Tuning an antibody Fv against Arabidopsis MKP1

The starting design was a 228-residue antibody Fv that could not be placed on its target with any confidence. That target was the protein-tyrosine-phosphatase MKP1 of Arabidopsis thaliana, in a sequence that may cover just one domain. Every structure and binding effect described here was predicted by computation, not measured.

Target sequence: ECSKVADHIYVGGDAVAKDKSILKNNGITHILNCVGFICPEYFKSDFCYRSLWLQDSPSEDITSILYDVFDYFEDVREQSGRIFVHCCQGVSRSTSLVIAYLMWREGQSFDDAFQYVKSARGIADPNMGFACQLLQCQKRVHA

Starting design: VH: EVQLVESGGGLVQPGRSLRLSCTASGFTFSRSWMDWVRQAPGKGLEWVAEIRNSKESYATYYAESVKGRFTISRDDSKSIVYLQMNSLRTEDTALYYCARLFYNEWYMDVWGKGTTVTVSS VL: DIQMTQSPSSVSASVGDRVTITCRASQSVSSYLNWYQQKPGKAPKLLIYYASNLQSGVPSRFSGSGSGTDFTLTISSLQPEDFASYFCQQAYSTPLTFGGGTKVEME

Computed backbone of the complex, before any changes:
Amino acid sequence: ECSKVADHIYVGGDAVAKDKSILKNNGITHILNCVGFICPEYFKSDFCYRSLWLQDSPSEDITSILYDVFDYFEDVREQSGRIFVHCCQGVSRSTSLVIAYLMWREGQSFDDAFQYVKSARGIADPNMGFACQLLQCQKRVHA
Amino acid sequence: EVQLVESGGGLVQPGRSLRLSCTASGFTFSRSWMDWVRQAPGKGLEWVAEIRNSKESYATYYAESVKGRFTISRDDSKSIVYLQMNSLRTEDTALYYCARLFYNEWYMDVWGKGTTVTVSS
Amino acid sequence: DIQMTQSPSSVSASVGDRVTITCRASQSVSSYLNWYQQKPGKAPKLLIYYASNLQSGVPSRFSGSGSGTDFTLTISSLQPEDFASYFCQQAYSTPLTFGGGTKVEME
Repeated sequence: ECSKVADHIYVGGDAVAKDKSILKNNGITHILNCVGFICPEYFKSDFCYRSLWLQDSPSEDITSILYDVFDYFEDVREQSGRIFVHCCQGVSRSTSLVIAYLMWREGQSFDDAFQYVKSARGIADPNMGFACQLLQCQKRVHA
Repeated sequence: EVQLVESGGGLVQPGRSLRLSCTASGFTFSRSWMDWVRQAPGKGLEWVAEIRNSKESYATYYAESVKGRFTISRDDSKSIVYLQMNSLRTEDTALYYCARLFYNEWYMDVWGKGTTVTVSS
Repeated sequence: DIQMTQSPSSVSASVGDRVTITCRASQSVSSYLNWYQQKPGKAPKLLIYYASNLQSGVPSRFSGSGSGTDFTLTISSLQPEDFASYFCQQAYSTPLTFGGGTKVEME
């Protein structure tokens, strides 16, 4: 399922990433692939791709890449594009990045951003390490 | 005034090469995606090639009929798009247009007036 | 590749007539369909993008409709400056492909 989780941001899993018609029908222009060595860029010439190599592991460090991800989300917003952010299932990796963005962009607490994303995508469930990392960096992201 | 001006067309024998240029003005060229489209005499339009901007790492895409023979490139400092055409064939005879592509809906909102390429022996 | 079939290939019409041009895609292109006008000796000019959106500066007598595989361009009351060729273009999938064109000419 392709979920709209913010004004210009959509989230889903690999099943949506492989389906050009779903992507086009939602007006997607940019794709952030969180699992670059697992999932290929299925439609290279039809979308703008950026790939990351994230494991769904509590030990995976997501805070080191956050500002690069925020910059990309802002570039897409400034170009009036729509970005689809995906991992394998659209549960942990992709949703964690969007939660972080809402914390930074909107000044939301981790809990408020998570609740907002979960209301739009009910299966959203960052792994415990990602959740802890976002809680710990909340003061820095708000600065 | 937004403007695209093509040059470099001419008469050439099969197997030879030509390089087309398209000079852009009146808009932020470095942020734009640029395409070449051709129109054979009395025929319809055929998309030929595309080059994206620096944020897309200047990615290039080609029609199958020209892949391996044509190379699209750009010089953002001069606001010029190029089309290097090698191993020309008579079926490449056409009026070649340079166009600006708007990526959200993939339409070409600015076109040059074209430069003619004639390939004959 | 997605093939675009336009019909008719030509139409004879008088000023004031309603003209309808159709475009059919070989597979669904959603609403990613653009229309261009080309006058003799001139470059194409964008009229309609994303099936139905009128480009800035284009007269309101032009309208587009359709989705999926079947699309129409309508000129509600033909004017002298509308005698030209019209091309559809799918924007769903690379390579971008054009219809064969429809020539609208004076009866």

HC and LC denote the binder's heavy and light chains, and residues are numbered sequentially along each chain shown, not by an antibody scheme. Each design was made from the best one so far, called the parent, and compared with it.

Design 1. LC S93->G, in CDR-L3, scored below the parent. Glycine removed a hydroxyl group and allowed the backbone more freedom, but neither version had a reliable position on the target, so contacts could not explain the difference. The starting design remained the parent.

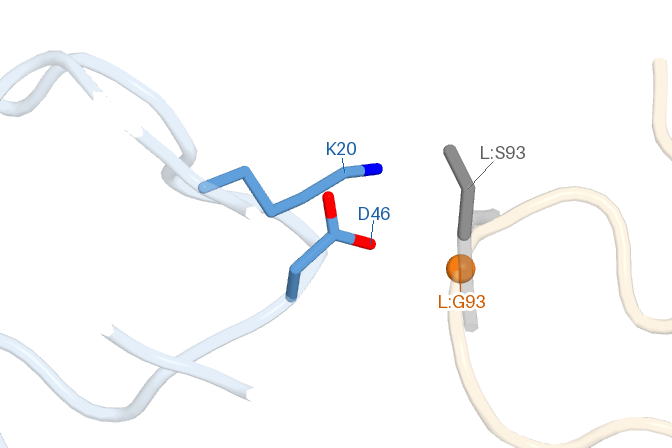
LC S93->G is shown with target K20 and D46, with the old side chain gray, the new one orange and target residues blue in this and the other close-ups. These views use one predicted model apiece and draw its polar contacts as dashes; a bond that most other predictions lack is treated as absent in the text.

Design 2. HC R31->Y / LC A91->G was predicted to be beneficial. The Fv now had a defined pose, although HC Y31 in CDR-H1 made no consistent contact and LC G91 in CDR-L3 only grazed target K24. Losing a positive charge or a methyl group may have helped the loops settle against the target, but the two effects could not be separated. Both mutations were carried forward.

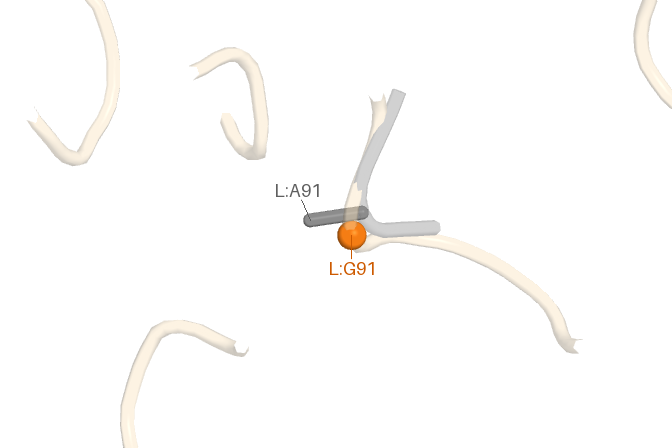
LC A91->G is shown with no target residue near enough to draw.

Design 3. HC Y31->G / HC E56->Y / HC A59->Y was far inferior by the score. In the parent, HC E56 in CDR-H2 lay against target C48, a strand residue, while the other two positions had no stable partner. After mutation, the complex could no longer be modelled with confidence. A bulky ring may have fitted poorly where the flexible glutamate had been, though that mutation was not tested alone. The parent was kept.

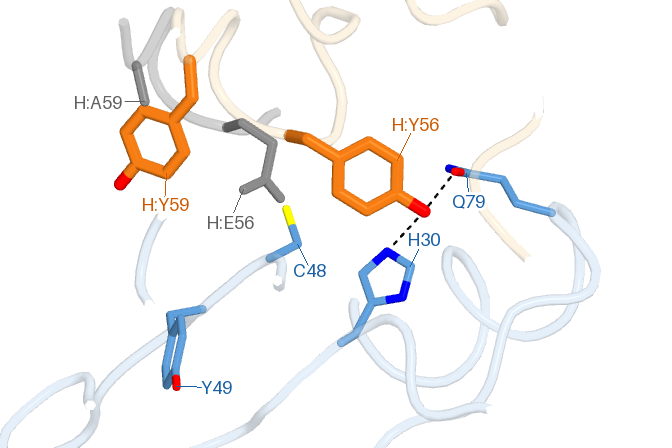
HC E56->Y / HC A59->Y is shown with target H30, C48, Y49 and Q79.

Design 4. LC S30->H / LC S93->A / LC T94->N scored far below the parent and was discarded. All three original residues had formed hydrogen bonds: LC S30 in CDR-L1 to target N25, LC S93 to target K20, and LC T94 to target S45 and D46. Without them, the pose became uncertain. Small hydroxyl side chains can donate or accept hydrogen bonds at close range, which probably suited this polar patch.

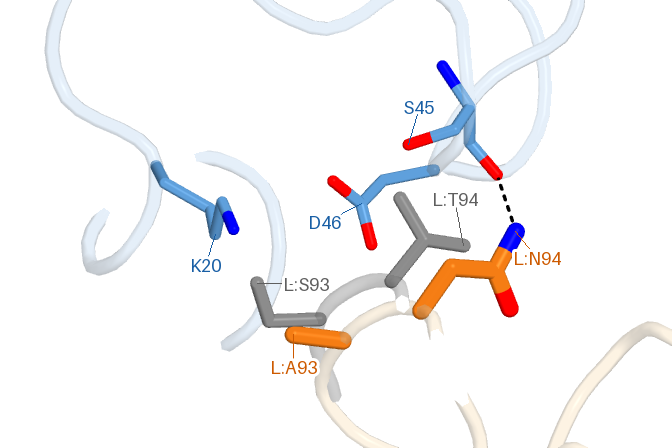
LC T94->N / LC S93->A is shown with target K20, S45 and D46.

Design 5. HC Y31->G / HC S54->K / HC A59->Y / HC L101->M was superior by the score and became the parent. Only HC Y59 in CDR-H2 reached the target, brushing K44 where alanine had made no steady contact. So faint a contact did not clearly account for the gain. Two of these mutations had also appeared in design 3, which strengthened the suspicion that HC E56->Y had caused the trouble there.

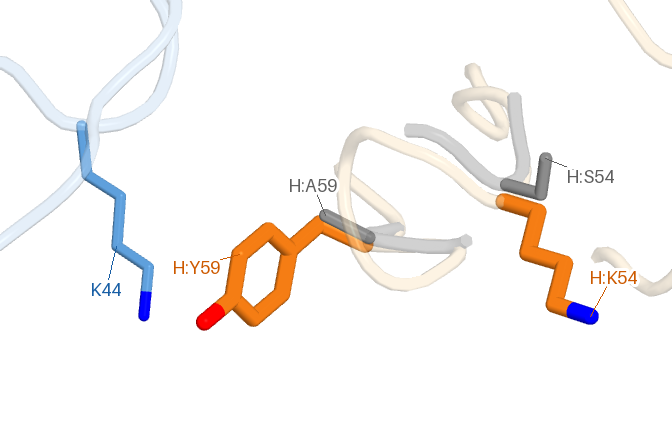
HC A59->Y / HC S54->K is shown with target K44.

Design 6. HC K55->E, in CDR-H2, was predicted to be strongly deleterious. The lysine had formed a salt bridge with D75 on a target helix, and the glutamate version had no dependable pose. The likely reason was that reversing the charge turned attraction into repulsion. Because this mutation stood alone, the loss could be assigned to it, and HC K55 was retained.

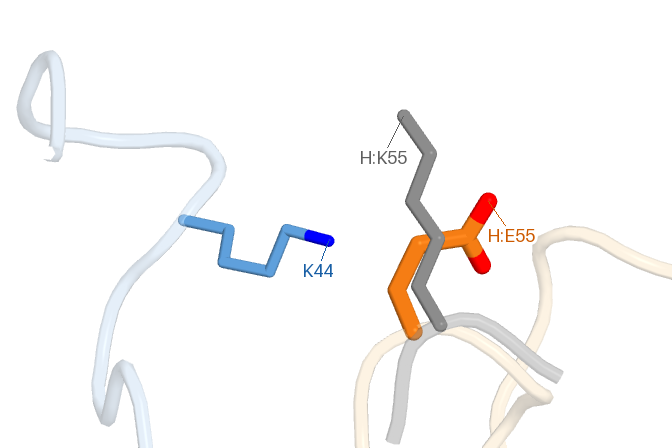
HC K55->E is shown with target K44, with the old binder overlaid on the new pose.

Design 7. HC S57->D / HC M101->L scored above the parent. Neither position engaged the target steadily, before or after. Elsewhere, HC Y59 gained a hydrogen bond to target K44, and LC T94 shifted its hydrogen bond with target S45 onto that residue's backbone. The benefit may therefore have come from a small adjustment in how the loops sat. Both the aspartate and the restored leucine were kept.

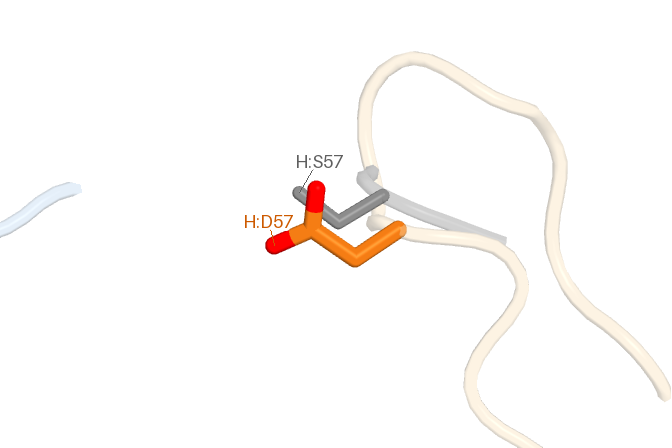
HC S57->D is shown with no target residue within drawing range.

Design 8. HC D57->Y / HC F102->H / HC N104->H was predicted to be roughly neutral. HC Y57 newly reached target R50, resting against it and forming a hydrogen bond. In CDR-H3, HC H102 lost the phenylalanine's marginal contact with target Q79. HC H104 kept the asparagine's packing on target T29 and its bond to the Q79 backbone, but exchanged a bond to the S80 backbone for packing. Other contacts came and went, including the loss of those between HC Y59 and target K44. Gains and losses seemed to cancel, and the parent stayed.

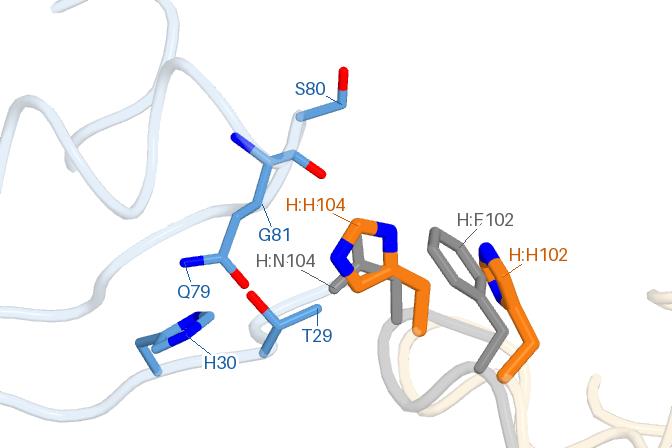
HC N104->H / HC F102->H is shown with target T29, H30, Q79, S80 and G81.

Design 9. HC E56->W / HC F102->N / LC Y50->N was greatly inferior by the score and was dropped. The parent residues had met target C48, Q79 and G27, respectively, the last two only lightly, and the mutated Fv could not be positioned reliably. As in design 3, a large aromatic residue at HC 56 accompanied loss of the pose. Crowding near target C48 was a plausible cause, but the other mutations could have contributed.

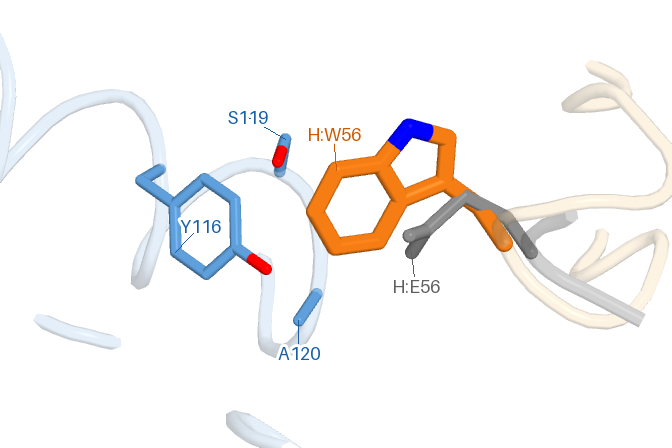
HC E56->W is shown with target Y116, S119 and A120, with the old binder overlaid on the new pose.

Design 10. HC D57->Y / HC N104->H / LC Y50->D scored slightly above the parent. HC Y57 again formed a hydrogen bond to target R50, and HC H104 repeated its contacts from design 8, while LC D50 in CDR-L2 gave up a faint contact with target G27. HC Y103 gained packing against target T29, and LC Y32 bonded to the backbone of target K24. Unlike design 8, this one kept HC F102 and preserved the contacts of HC Y59, which may have tipped the balance. All three mutations went forward.

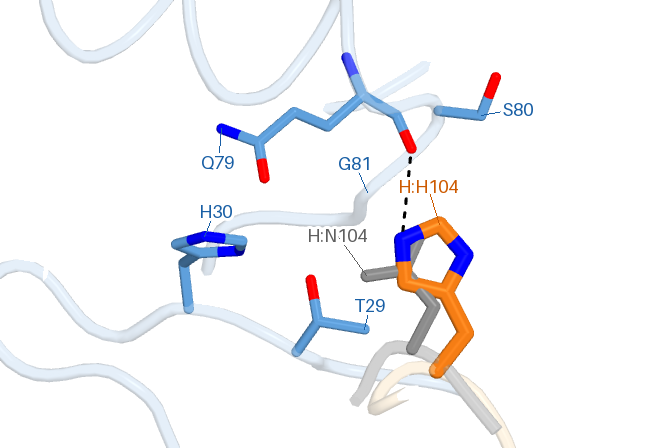
HC N104->H is shown with target T29, H30, Q79, S80 and G81.

Design 11. LC D50->Y / LC T94->W was predicted to be highly deleterious. LC 50 had no stable contact in either form. LC W94 lay against target S45 and kept the main-chain hydrogen bond to target D46, but lost the one made by the threonine side chain. Although HC K55 and HC H104 gained some packing, HC R52 and HC Y59 each lost a contact with target K44, and HC Y103 left target T29. The large indole probably both removed a useful hydroxyl and disturbed the neighbouring HC. The parent was retained.

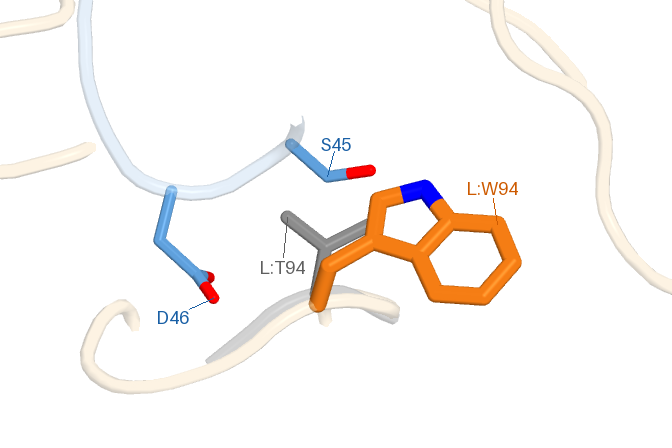
LC T94->W is shown with target S45 and D46.

Design 12. HC Y61->W / LC D50->Y / LC N53->E was slightly superior by the score and became the parent. At HC 61, a framework position, tyrosine had packed against target S45, whereas tryptophan covered both K44 and S45. Neither CDR-L2 position made a lasting contact, so the broader ring was the most visible explanation, though it was not isolated. The tolerance of LC D50->Y here also pointed to LC T94->W as the problem in design 11.

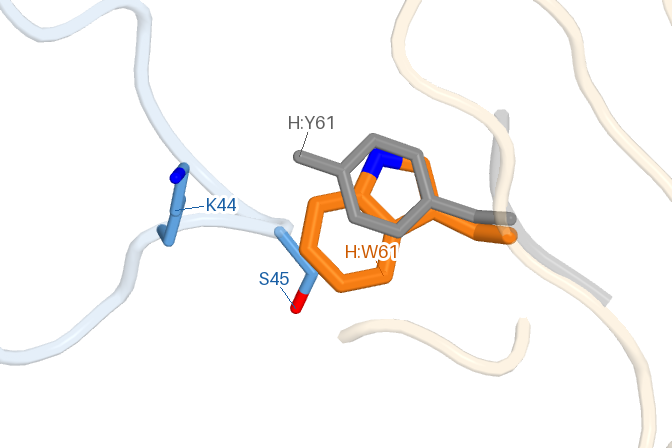
HC Y61->W is shown with target K44 and S45.

Design 13. HC W61->Y / LC S31->Y / LC E53->N scored a little below the parent and was not kept. HC Y61 still met target S45, but offered a hydrogen bond to the target K44 backbone in place of the tryptophan's packing. Neither mutated LC position engaged the target, and the hydrogen bond from LC T94 to target S45 moved off the backbone. The result was consistent with a mild preference for a wider aromatic surface at HC 61.

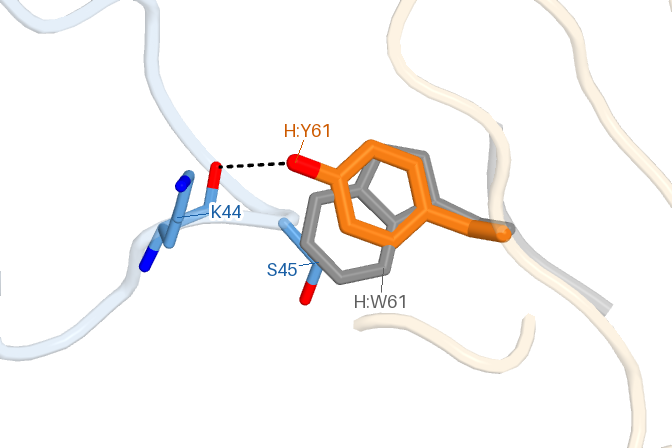
HC W61->Y is shown with target K44 and S45.

Design 14. HC E64->D scored about level with the parent. The mutation shortened a framework side chain by one methylene and preserved its charge. Neither residue made a persistent target contact, which fitted the neutral prediction, and the parent was left unchanged.

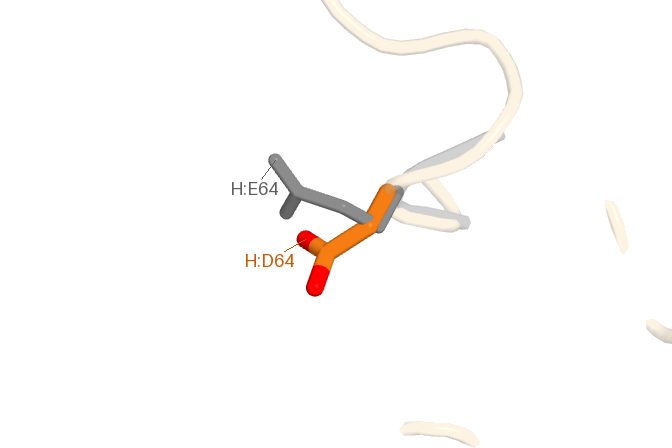
HC E64->D is shown with no target residue close enough to include.

The best overall was design 12, which scored far above the start and had a confidently predicted interface. Its net mutations were HC R31->G / HC S54->K / HC S57->Y / HC A59->Y / HC Y61->W / HC N104->H / LC N53->E / LC A91->G.

Final design: VH: EVQLVESGGGLVQPGRSLRLSCTASGFTFSGSWMDWVRQAPGKGLEWVAEIRNKKEYYYTWYAESVKGRFTISRDDSKSIVYLQMNSLRTEDTALYYCARLFYHEWYMDVWGKGTTVTVSS VL: DIQMTQSPSSVSASVGDRVTITCRASQSVSSYLNWYQQKPGKAPKLLIYYASELQSGVPSRFSGSGSGTDFTLTISSLQPEDFASYFCQQGYSTPLTFGGGTKVEME

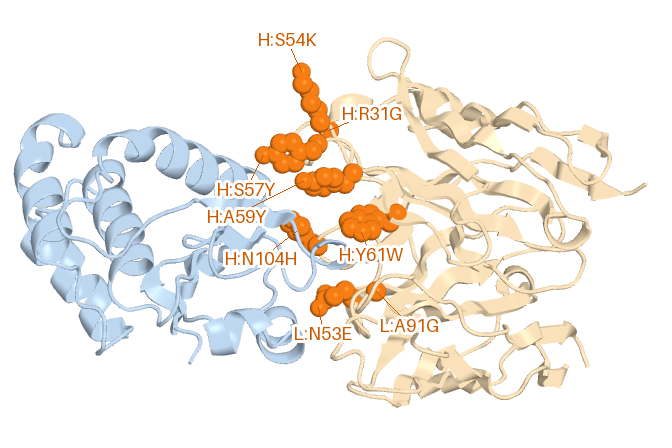
The whole final complex is shown with the target pale blue, the binder pale orange and the side chains that differ from the start as orange spheres.

For this face of MKP1, the predictions favored aromatic packing combined with well-placed polar groups. The clearest preference was for a positive side chain at HC 55, opposite target D75. Around target K44 and S45, they favored tyrosine at HC 59 and, mildly, tryptophan at HC 61, while HC H104 fitted against target T29 and S80. These three residues arrived alongside other mutations, so their individual value was less certain.

Several residues carried the modelled interface without ever being varied. HC R52 bonded to the target backbone at K44, S45 and F47. HC W33 and HC Y103 covered target C48, with the tyrosine also reaching T29, H30 and Q79. HC W106 lay against target D46, and LC Y32 and LC Y92 against target K24.

On the LC, the predictions also favored small hydroxyl side chains at 30, 93 and 94, facing target N25, K20 and the S45–D46 pair, respectively. They argued against reversing the charge at HC 55 and, on the evidence of combined mutations, against replacing those hydroxyl residues together or placing large aromatic rings at HC 56 or LC 94.